Student: How does an antibody grip a helical surface where greasy leucines lie among glutamines and charged side chains? The target is a LysR-family helix-turn-helix regulatory protein from Sporolactobacillus, possibly just one domain of it.

Target sequence: MTIDQLETFLAVVNNKGFRHASRKLFLTQPTVTTRIQMLERELNATLFIRSRRHFSLSNQGAVLLPYAQTILLLYHQAKEELRNA

Starting antibody Fv: VH: EVQLQESGPSLVKPSQTLSLTCSVTGDLIANYVWSWIRKFPGNKLEYMGYIGDEWFIGYHPSLKSRISITRDTSKNQYYLQLNSVTTEDTATYYCARSSLKYWGQGTSVTVSS VL: DIVLTQSPATLSVTPGDSVSLSCRASQSIGDFLHWYQQKSHESPRLLIKYASRLLSGIPSRFSGSGSGTDFTLSINSVETEDFGMYFCQQGYLMPITFGGGTKLEIK

Computed backbone of the complex, before any changes:
């Protein structure tokens, strides 16, 4: 599990789709898809529900969301403390 | 040293939108994650949400339907917008850097007819 | 949400007394608990991060202890400048939450 995978997860959640997330992250859509698939494989989870006209966060995705936010906030706080050390 | 200053109206009518500005000096806002916190009458503190990049934004679940946090890196400012306010939104509003070490002075907002 | 319960709500002491303020979390938060002081008409001031790490510039009479669910802020020999509100805050899991506060007041 990597910071990039968690950032990609949050970007997909916040932009409600893989295409919009790829644009915000300046990545290709295949790259976004691969990062999410690797995260799902490691966590043995399905994080999103996709159908022809519907995109939503799965129940497992909803469990992960507050942890992903917290991990990334702590990551940024650690960088801030190192910058000022 | 980083300094934060809240600005905006002190009185807002119910159903209107509360808009606040945090002006930051001493650091570039693009380099950090920034937060809004409010303190209700009776000394209850509530963490409202944060912003880093345009994709790194998060809100307290109870506020998600009516809160927006944005930034303008060219002005070194970030903003709070809270829609459809009620008297229960009366509070002192603080901006702070995400570590919650550096806070603004706070701005008192009353929601009243 | 993780609920932080602070006790007592009010603590009345004479300068020179040593005091302890309690914060209890509704679930284990490791050592991801921080303590703030807030005096009238001021913003919160961070005193202690990660349960026990005193910030630079905070007087050494302040100390913190605990992990998991039970945390304590201690002030050895309270000074007149120490009176005010004290809040704990957890940084373990979003949403970030604060305790209800303890008012430290002169007896």
């Amino acid at each position: 599990m990597t910071i990039d995978q968690l950032e990609t997860f949050l970007a997909v959640v916040n932009n409600k789709g893989f295409r919009h997330a790829s644009r915000k992250l300046f990545l290709t859509q295949p790259t976004v898809t691969t990062r999410i698939q690797m995260l799902e494989r490691e966590l043995n989870a399905t994080l999103f529900i996709r159908s022809r006209r519907h995109f939503s966060l799965s129940n497992q995705g909803a469990v992960l969301l507050p942890y992903a936010q917290t991990i990334l906030l702590l990551y940024h706080q650690a960088k801030e403390e190192l910058r000022n050390a | 040293e980083v300094q934060l200053q809240e600005s905006g109206p002190s009185l807002v009518k119910p159903s209107q939108t509360l808009s606040l500005t945090c002006s930051v000096t001493g650091d570039l806002i693009a380099n950090y994650v920034w937060s809004w916190i409010r303190k209700f009458p009776g000394n209850k503190l509530e963490y409202m949400g944060y912003i880093g990049d345009e994709w790194f934004i998060g809100y307290h679940p109870s506020l998600k339907s009516r809160i927006s946090i944005t930034r303008d890196t060219s002005k070194n400012q970030y903003y709070l917008q809270l829609n459809s306010v009620t008297t229960e939104d009366t509070a002192t509003y603080y901006c702070a850097r995400s570590s919650l070490k550096y806070w603004g002075q706070g701005t008192s907002v009353t929601v009243s007819s | 949400d993780i609920v932080l319960t602070q006790s007592p709500a009010t603590l009345s002491v004479t300068p020179g007394d040593s005091v302890s303020l309690s914060c209890r979390a509704s679930q284990s938060i490791g050592d991801f608990l921080h303590w703030y002081q807030q005096k009238s008409h001021e913003s919160p001031r961070l005193l202690i991060k990660y349960a026990s790490r005193l910030l630079s510039g905070i007087p050494s009479r302040f100390s913190g202890s605990g992990s998991g669910t039970d945390f304590t802020l201690s002030i050895n020999s309270v000074e007149t400048e120490d009176f005010g509100m004290y809040f704990c805050q957890q940084g373990y899991l979003m949403p970030i939450t604060f305790g209800g506060g303890t008012k430290l007041e002169i007896k």

Tutor: It has to cover the hydrocarbon while leaving polar groups with water or a partner. Every structure and change in binding described here is a prediction, with no measurement behind it. H: and L: mark the antibody's heavy and light chains, numbered sequentially; unprefixed residues, such as L73 and H76, belong to the target. Each trial is compared with the reference, the best design so far.

Student: Trial 1 makes H:S98D and H:S99N in CDR-H3. H:S98 grazes E80, and H:S99 hydrogen-bonds to it. What happens?

Tutor: By the model, binding becomes far less likely. No reliable pose emerges, so I can only infer that aspartate beside the acidic E80 may be repelled.

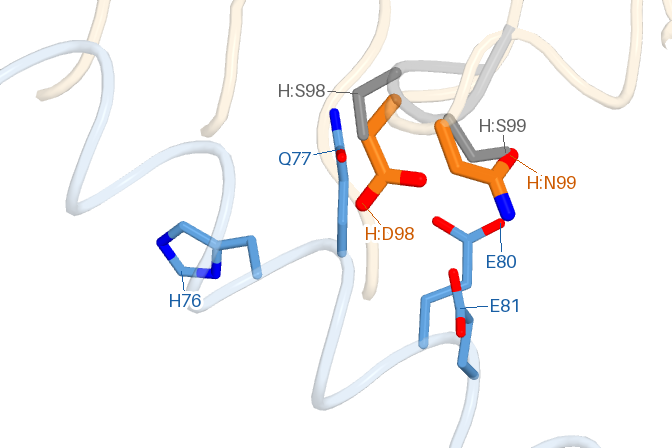
H:S98D and H:S99N overlaid on the reference pose near Q77, E80 and E81, with old side chains gray, new ones orange and target residues blue. In every panel, a dashed line is a polar contact in that particular model; the text goes by what most predictions agree on, which may be fewer bonds.

Student: Trial 2 is L:L93P, at a CDR-L3 leucine resting against P66 and Y67.

Tutor: The model finds this less likely to bind. Proline touches the same residues, so the contacts don't explain the decline.

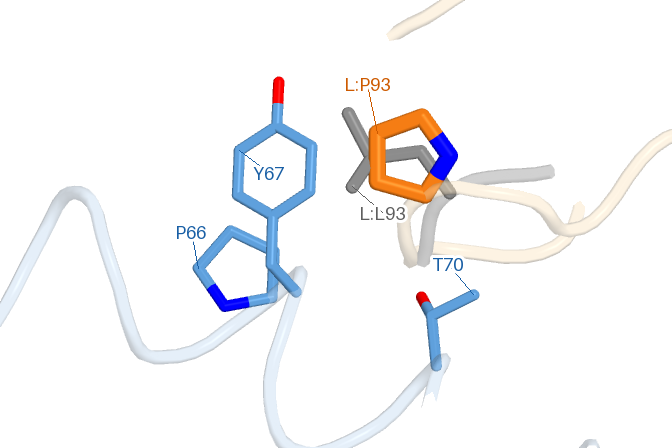
L:L93P beside P66, Y67 and T70.

Student: Trial 3 combines H:Y32F, H:Y50R and L:L93A. H:Y32 lies against E80, H:Y50 against L73, and L:L93 against P66 and Y67.

Tutor: That variant is far less likely to bind, by the model, and has no dependable pose. Putting arginine's charge beside L73 may be costly, but the replacements can't be separated.

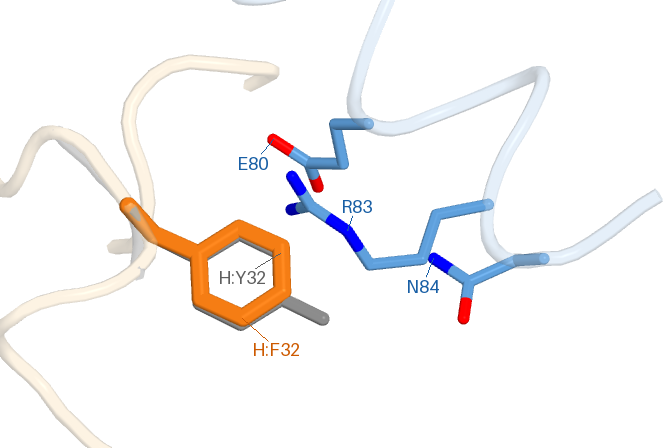
H:Y32F overlaid on the reference pose near E80, R83 and N84.

Student: What about trial 4, H:F56M? This CDR-H2 ring nestles among L10, L72, L73 and H76.

Tutor: The predicted chance of binding is about the same, so the reference stays. Methionine keeps L72 and H76; elsewhere, H:Y50 gains a hydrogen bond to Q69's backbone and L:M94 loses L73. A flexible nonpolar chain apparently substitutes for the ring.

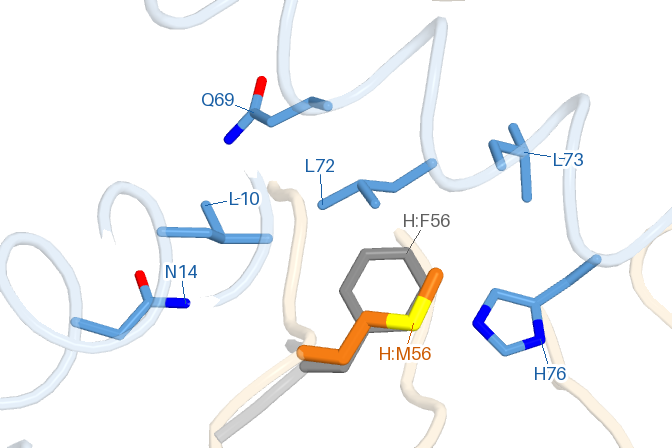
H:F56M among L10, L72, L73 and H76.

Student: Trial 5 makes H:V33K in CDR-H1, where valine touches H76.

Tutor: Binding is less likely, by the model. Lysine still meets H76, but its charge may be poorly accommodated so near L73.

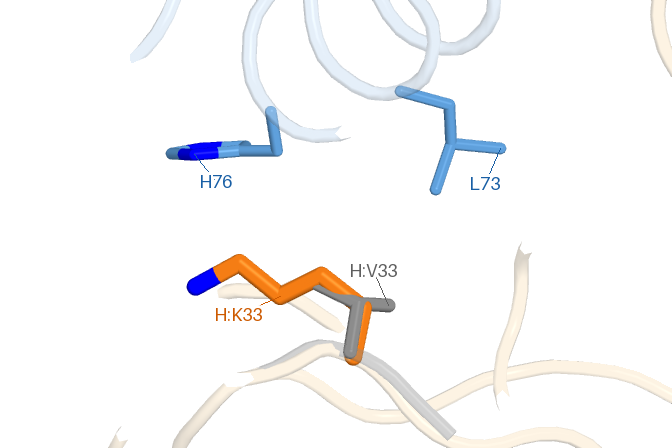
H:V33K beside L73 and H76.

Student: Trial 6 is H:G58A, at a CDR-H2 glycine that hardly reaches Q69.

Tutor: The model rates it more likely to bind, and it becomes the reference. Alanine settles against Q69, H:Y50 hydrogen-bonds to Q69's backbone, and L:M94 leans on T70, although H:F56 and L:M94 lose L73. The added methyl probably fills a small gap.

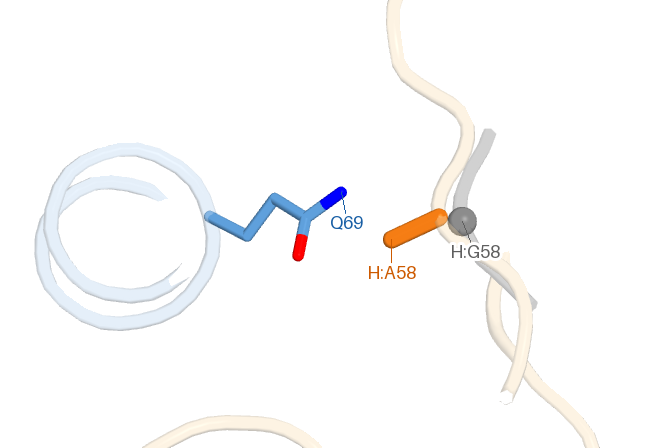
H:G58A next to Q69.

Student: Trial 7 pairs H:F56M with L:I96L. The phenylalanine now touches L10, L72 and H76, while the CDR-L3 isoleucine brushes L73.

Tutor: Together they make binding more likely, by the model, and both carry forward. Methionine holds L72 and H76 but loses L10, and leucine still only brushes L73, so the contacts offer little explanation. H:F56M alone is neutral in trial 4, but that background differs, so L:I96L can't take sole credit.

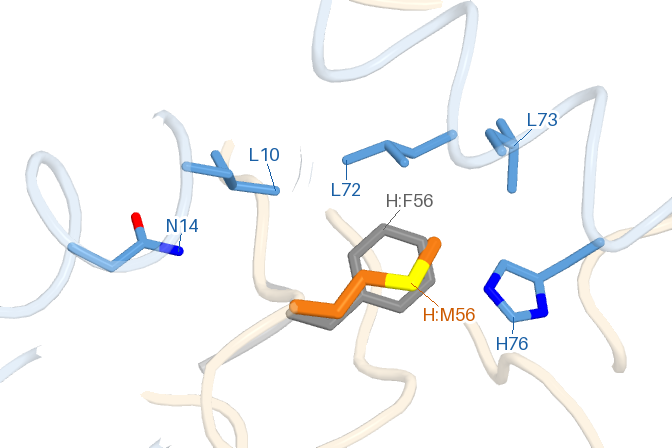
H:F56M with L10, L72, L73 and H76 around it.

Student: Trial 8 tries H:S99Y, replacing the serine that hydrogen-bonds to E80.

Tutor: It is about as likely to bind, by the model, and isn't kept. Tyrosine lies against Q77 while H:S98 picks up a hydrogen bond to E80, plausibly an even trade.

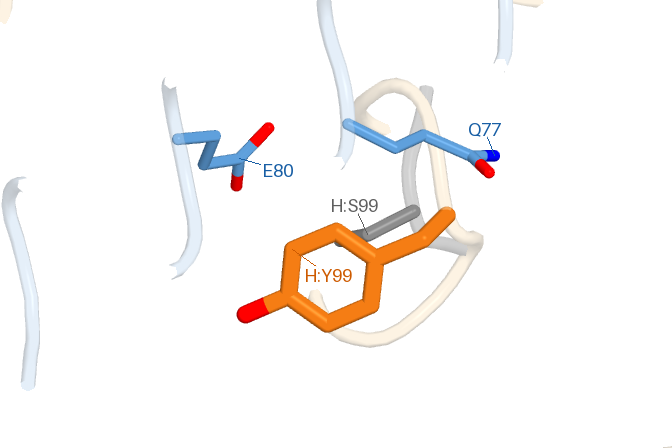
H:S99Y near Q77 and E80.

Student: Trial 9 makes H:R97S, L:F32Y and L:G91Y. H:R97 lies against E80 and forms a salt bridge with it, L:F32 covers L74, and L:G91 skims T70 and L74.

Tutor: The prediction is a design less likely to bind. H:S97 hydrogen-bonds to E80, and L:Y32 has no lasting contact. L:Y91 reaches L73, L74 and Q77, hydrogen-bonding to Q77, while H:S98 loses its backbone bond to that glutamine. Contacts around R83 and N84 also rearrange. The new ring may disturb its neighbors, though either other replacement could be responsible.

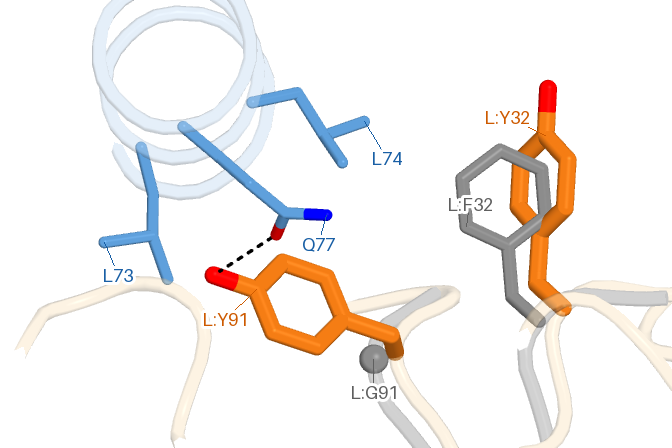
L:G91Y and L:F32Y beside L73, L74 and Q77.

Student: Trial 10 combines H:D53E, H:R97N and H:S99Y. H:D53 has no stable contact, H:R97 has its salt bridge to E80, and H:S99 its hydrogen bond to E80.

Tutor: This one is more likely to bind, by the model, and becomes the reference. Neither H:E53 nor H:N97 steadily touches the target. H:Y99 spreads over Q77, E80 and E81 and hydrogen-bonds to N84. E80 gains hydrogen bonds from H:S98 and the H:V33 backbone, while H:Y32 loses one to R83. Since H:S99Y alone changes little, removing arginine perhaps lets the tyrosine settle differently, but H:D53E may contribute too.

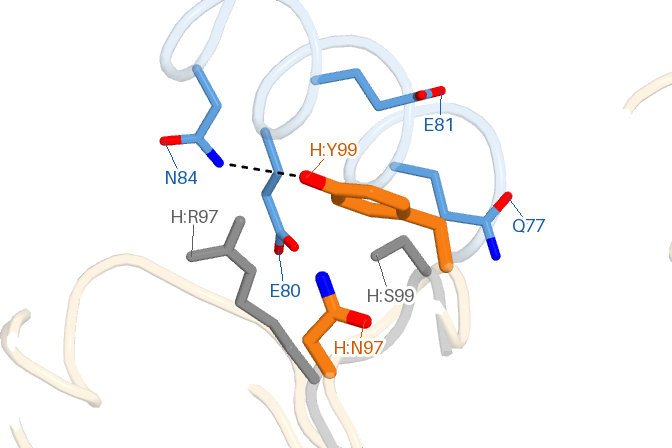
H:S99Y and H:R97N near Q77, E80, E81 and N84.

Student: Trial 11 makes H:V33Y and H:Y50V. The valine touches H76 and bonds to E80 through its backbone; the tyrosine covers L73 and bonds to Q69's backbone.

Tutor: The model makes binding far less likely. H:Y33 keeps the valine's contacts and adds a hydrogen bond to H76, but H:V50 loses Q69 and scarcely reaches L73. H:M56 also loses H76, and hydrogen bonds to Q77 and N84 disappear. A gap at H:50, crowding at H:33, or both could explain it.

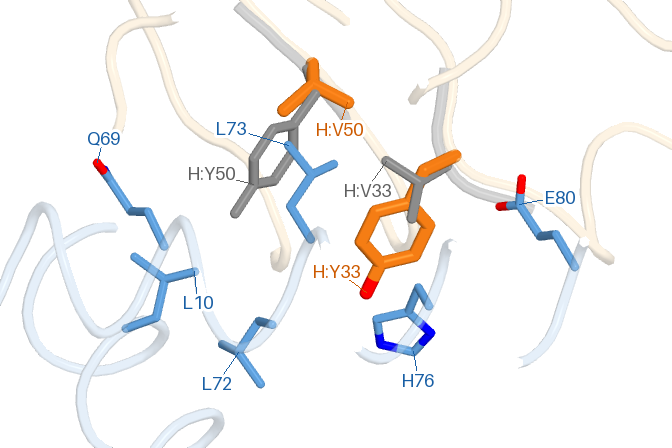
H:V33Y and H:Y50V near Q69, L73, H76 and E80.

Student: Trial 12 is H:Y32G with H:V33G. The tyrosine rests on E80 and R83, and the valine has those H76 and E80 contacts.

Tutor: By the model, the pair is far less likely to bind. The backbone bond to E80 survives and H:D27 gains a salt bridge to R83, but the side-chain packing is gone. Adjacent glycines probably loosen the loop as well.

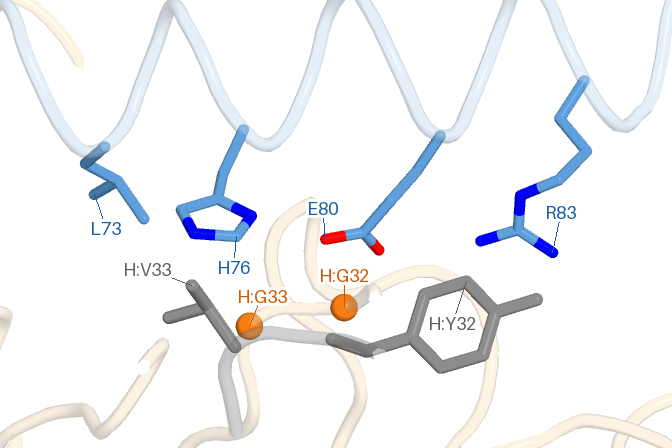
H:V33G and H:Y32G beside H76, E80 and R83.

Student: In trial 13, L:F32P replaces the ring on L74, and L:L93I the leucine on P66 and Y67. How does that fare?

Tutor: The modelled likelihood of binding hardly moves, and the reference stands. Isoleucine keeps both contacts, while proline makes no steady one, suggesting that the ring on L74 is dispensable here.

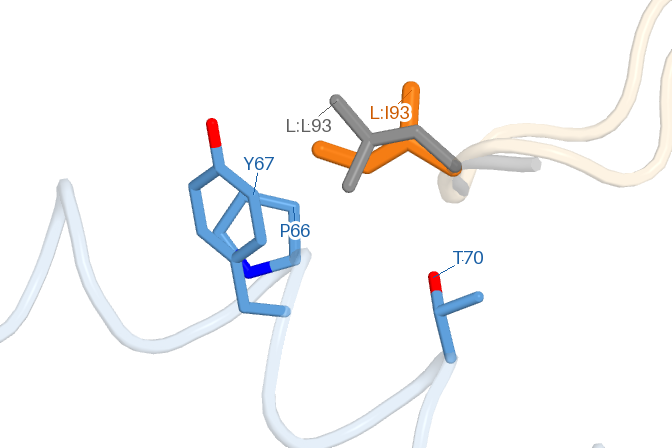
L:L93I beside P66, Y67 and T70.

Student: Trial 14 is H:Y99N, at the tyrosine that spans Q77, E80 and E81 and bonds to N84.

Tutor: Binding is about equally likely, by the model, so tyrosine stays. Asparagine touches Q77 and hydrogen-bonds to E81, which may compensate for the ring. That tolerance points toward H:S98D as the trouble in trial 1, though the backgrounds differ.

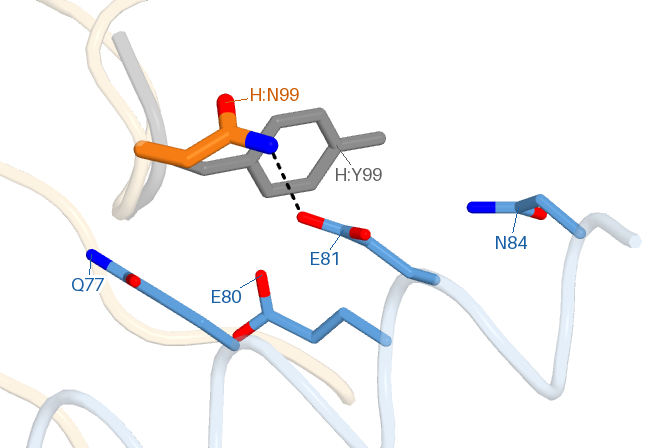
H:Y99N near Q77, E80, E81 and N84.

Student: Trial 15 makes H:M56N, H:S98H and L:Y92H. The methionine sits on L72 and H76, the serine bonds to E80 and through its backbone to Q77, and the tyrosine grazes T70.

Tutor: The model judges this far less likely to bind. H:N56 touches L10 and bonds to H76 but leaves L72. H:H98 meets L73 and Q77 and still bonds to E80, while L:H92 only grazes T70. Contacts around R83 shift, and the H:Y50 bond to Q69 and H:Y99 bond to N84 vanish. An amide among leucines and extra bulk at H:98 are both plausible causes.

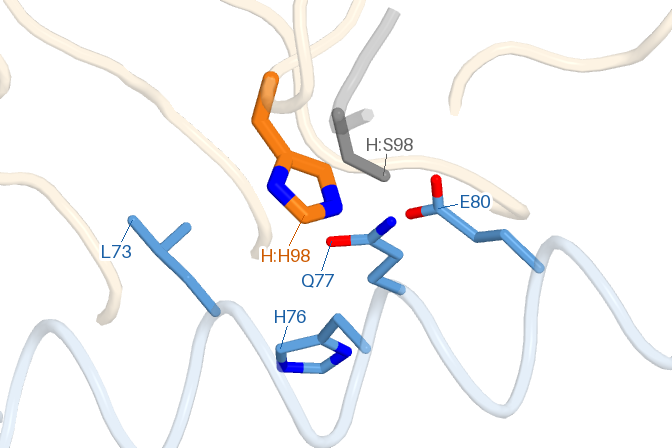
H:S98H among L73, H76, Q77 and E80.

Student: Which design comes out best overall?

Tutor: The one from trial 10, carrying H:D53E, H:F56M, H:G58A, H:R97N, H:S99Y and L:I96L. By the model, it is far more likely to bind than the start, and its interface is confidently predicted.

Its sequence: VH: EVQLQESGPSLVKPSQTLSLTCSVTGDLIANYVWSWIRKFPGNKLEYMGYIGEEWMIAYHPSLKSRISITRDTSKNQYYLQLNSVTTEDTATYYCANSYLKYWGQGTSVTVSS VL: DIVLTQSPATLSVTPGDSVSLSCRASQSIGDFLHWYQQKSHESPRLLIKYASRLLSGIPSRFSGSGSGTDFTLSINSVETEDFGMYFCQQGYLMPLTFGGGTKLEIK

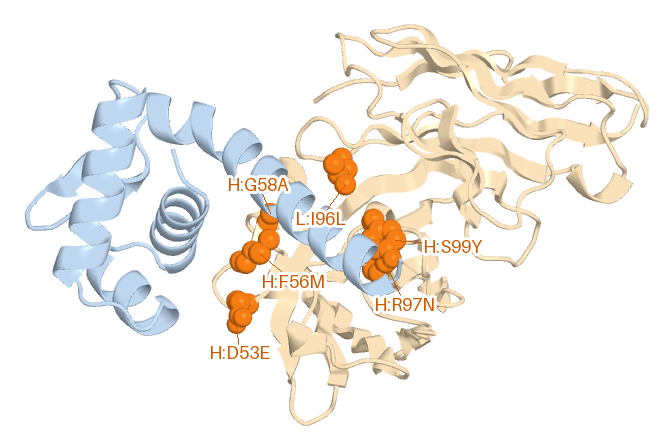
The whole final complex, with the target pale blue, the antibody pale orange and side chains that differ from the start as orange spheres.

Student: So what does this target want from a binder?

Tutor: The predictions favor nonpolar cover for its hydrophobic patches: methionine or phenylalanine at H:56 against L72 and H76, valine at H:33 against H76, H:Y50 and L:L96 against L73, and leucine or isoleucine at L:93 against P66 and Y67. Alanine at H:58, against Q69, is the one gain shown by a lone replacement. H:W55, never varied, covers E7, A11, K24 and L25.

Along the polar stretch, they favor H:Y32 against E80 and R83, neutral hydrogen bonds to E80 from H:S98 and the H:V33 backbone, and tyrosine or asparagine at H:99. The salt bridge from L:K49 to E81 and backbone bonds to N14, T70 and R83 complete the modelled interface, though their worth is untested.

They disfavor lysine at H:33 and proline at L:93. With less certainty, because these come in combinations, they also argue against stripping H:32 and H:33 to glycine, giving up H:Y50, making H:56 polar, or putting an acid or a bulky ring at H:98.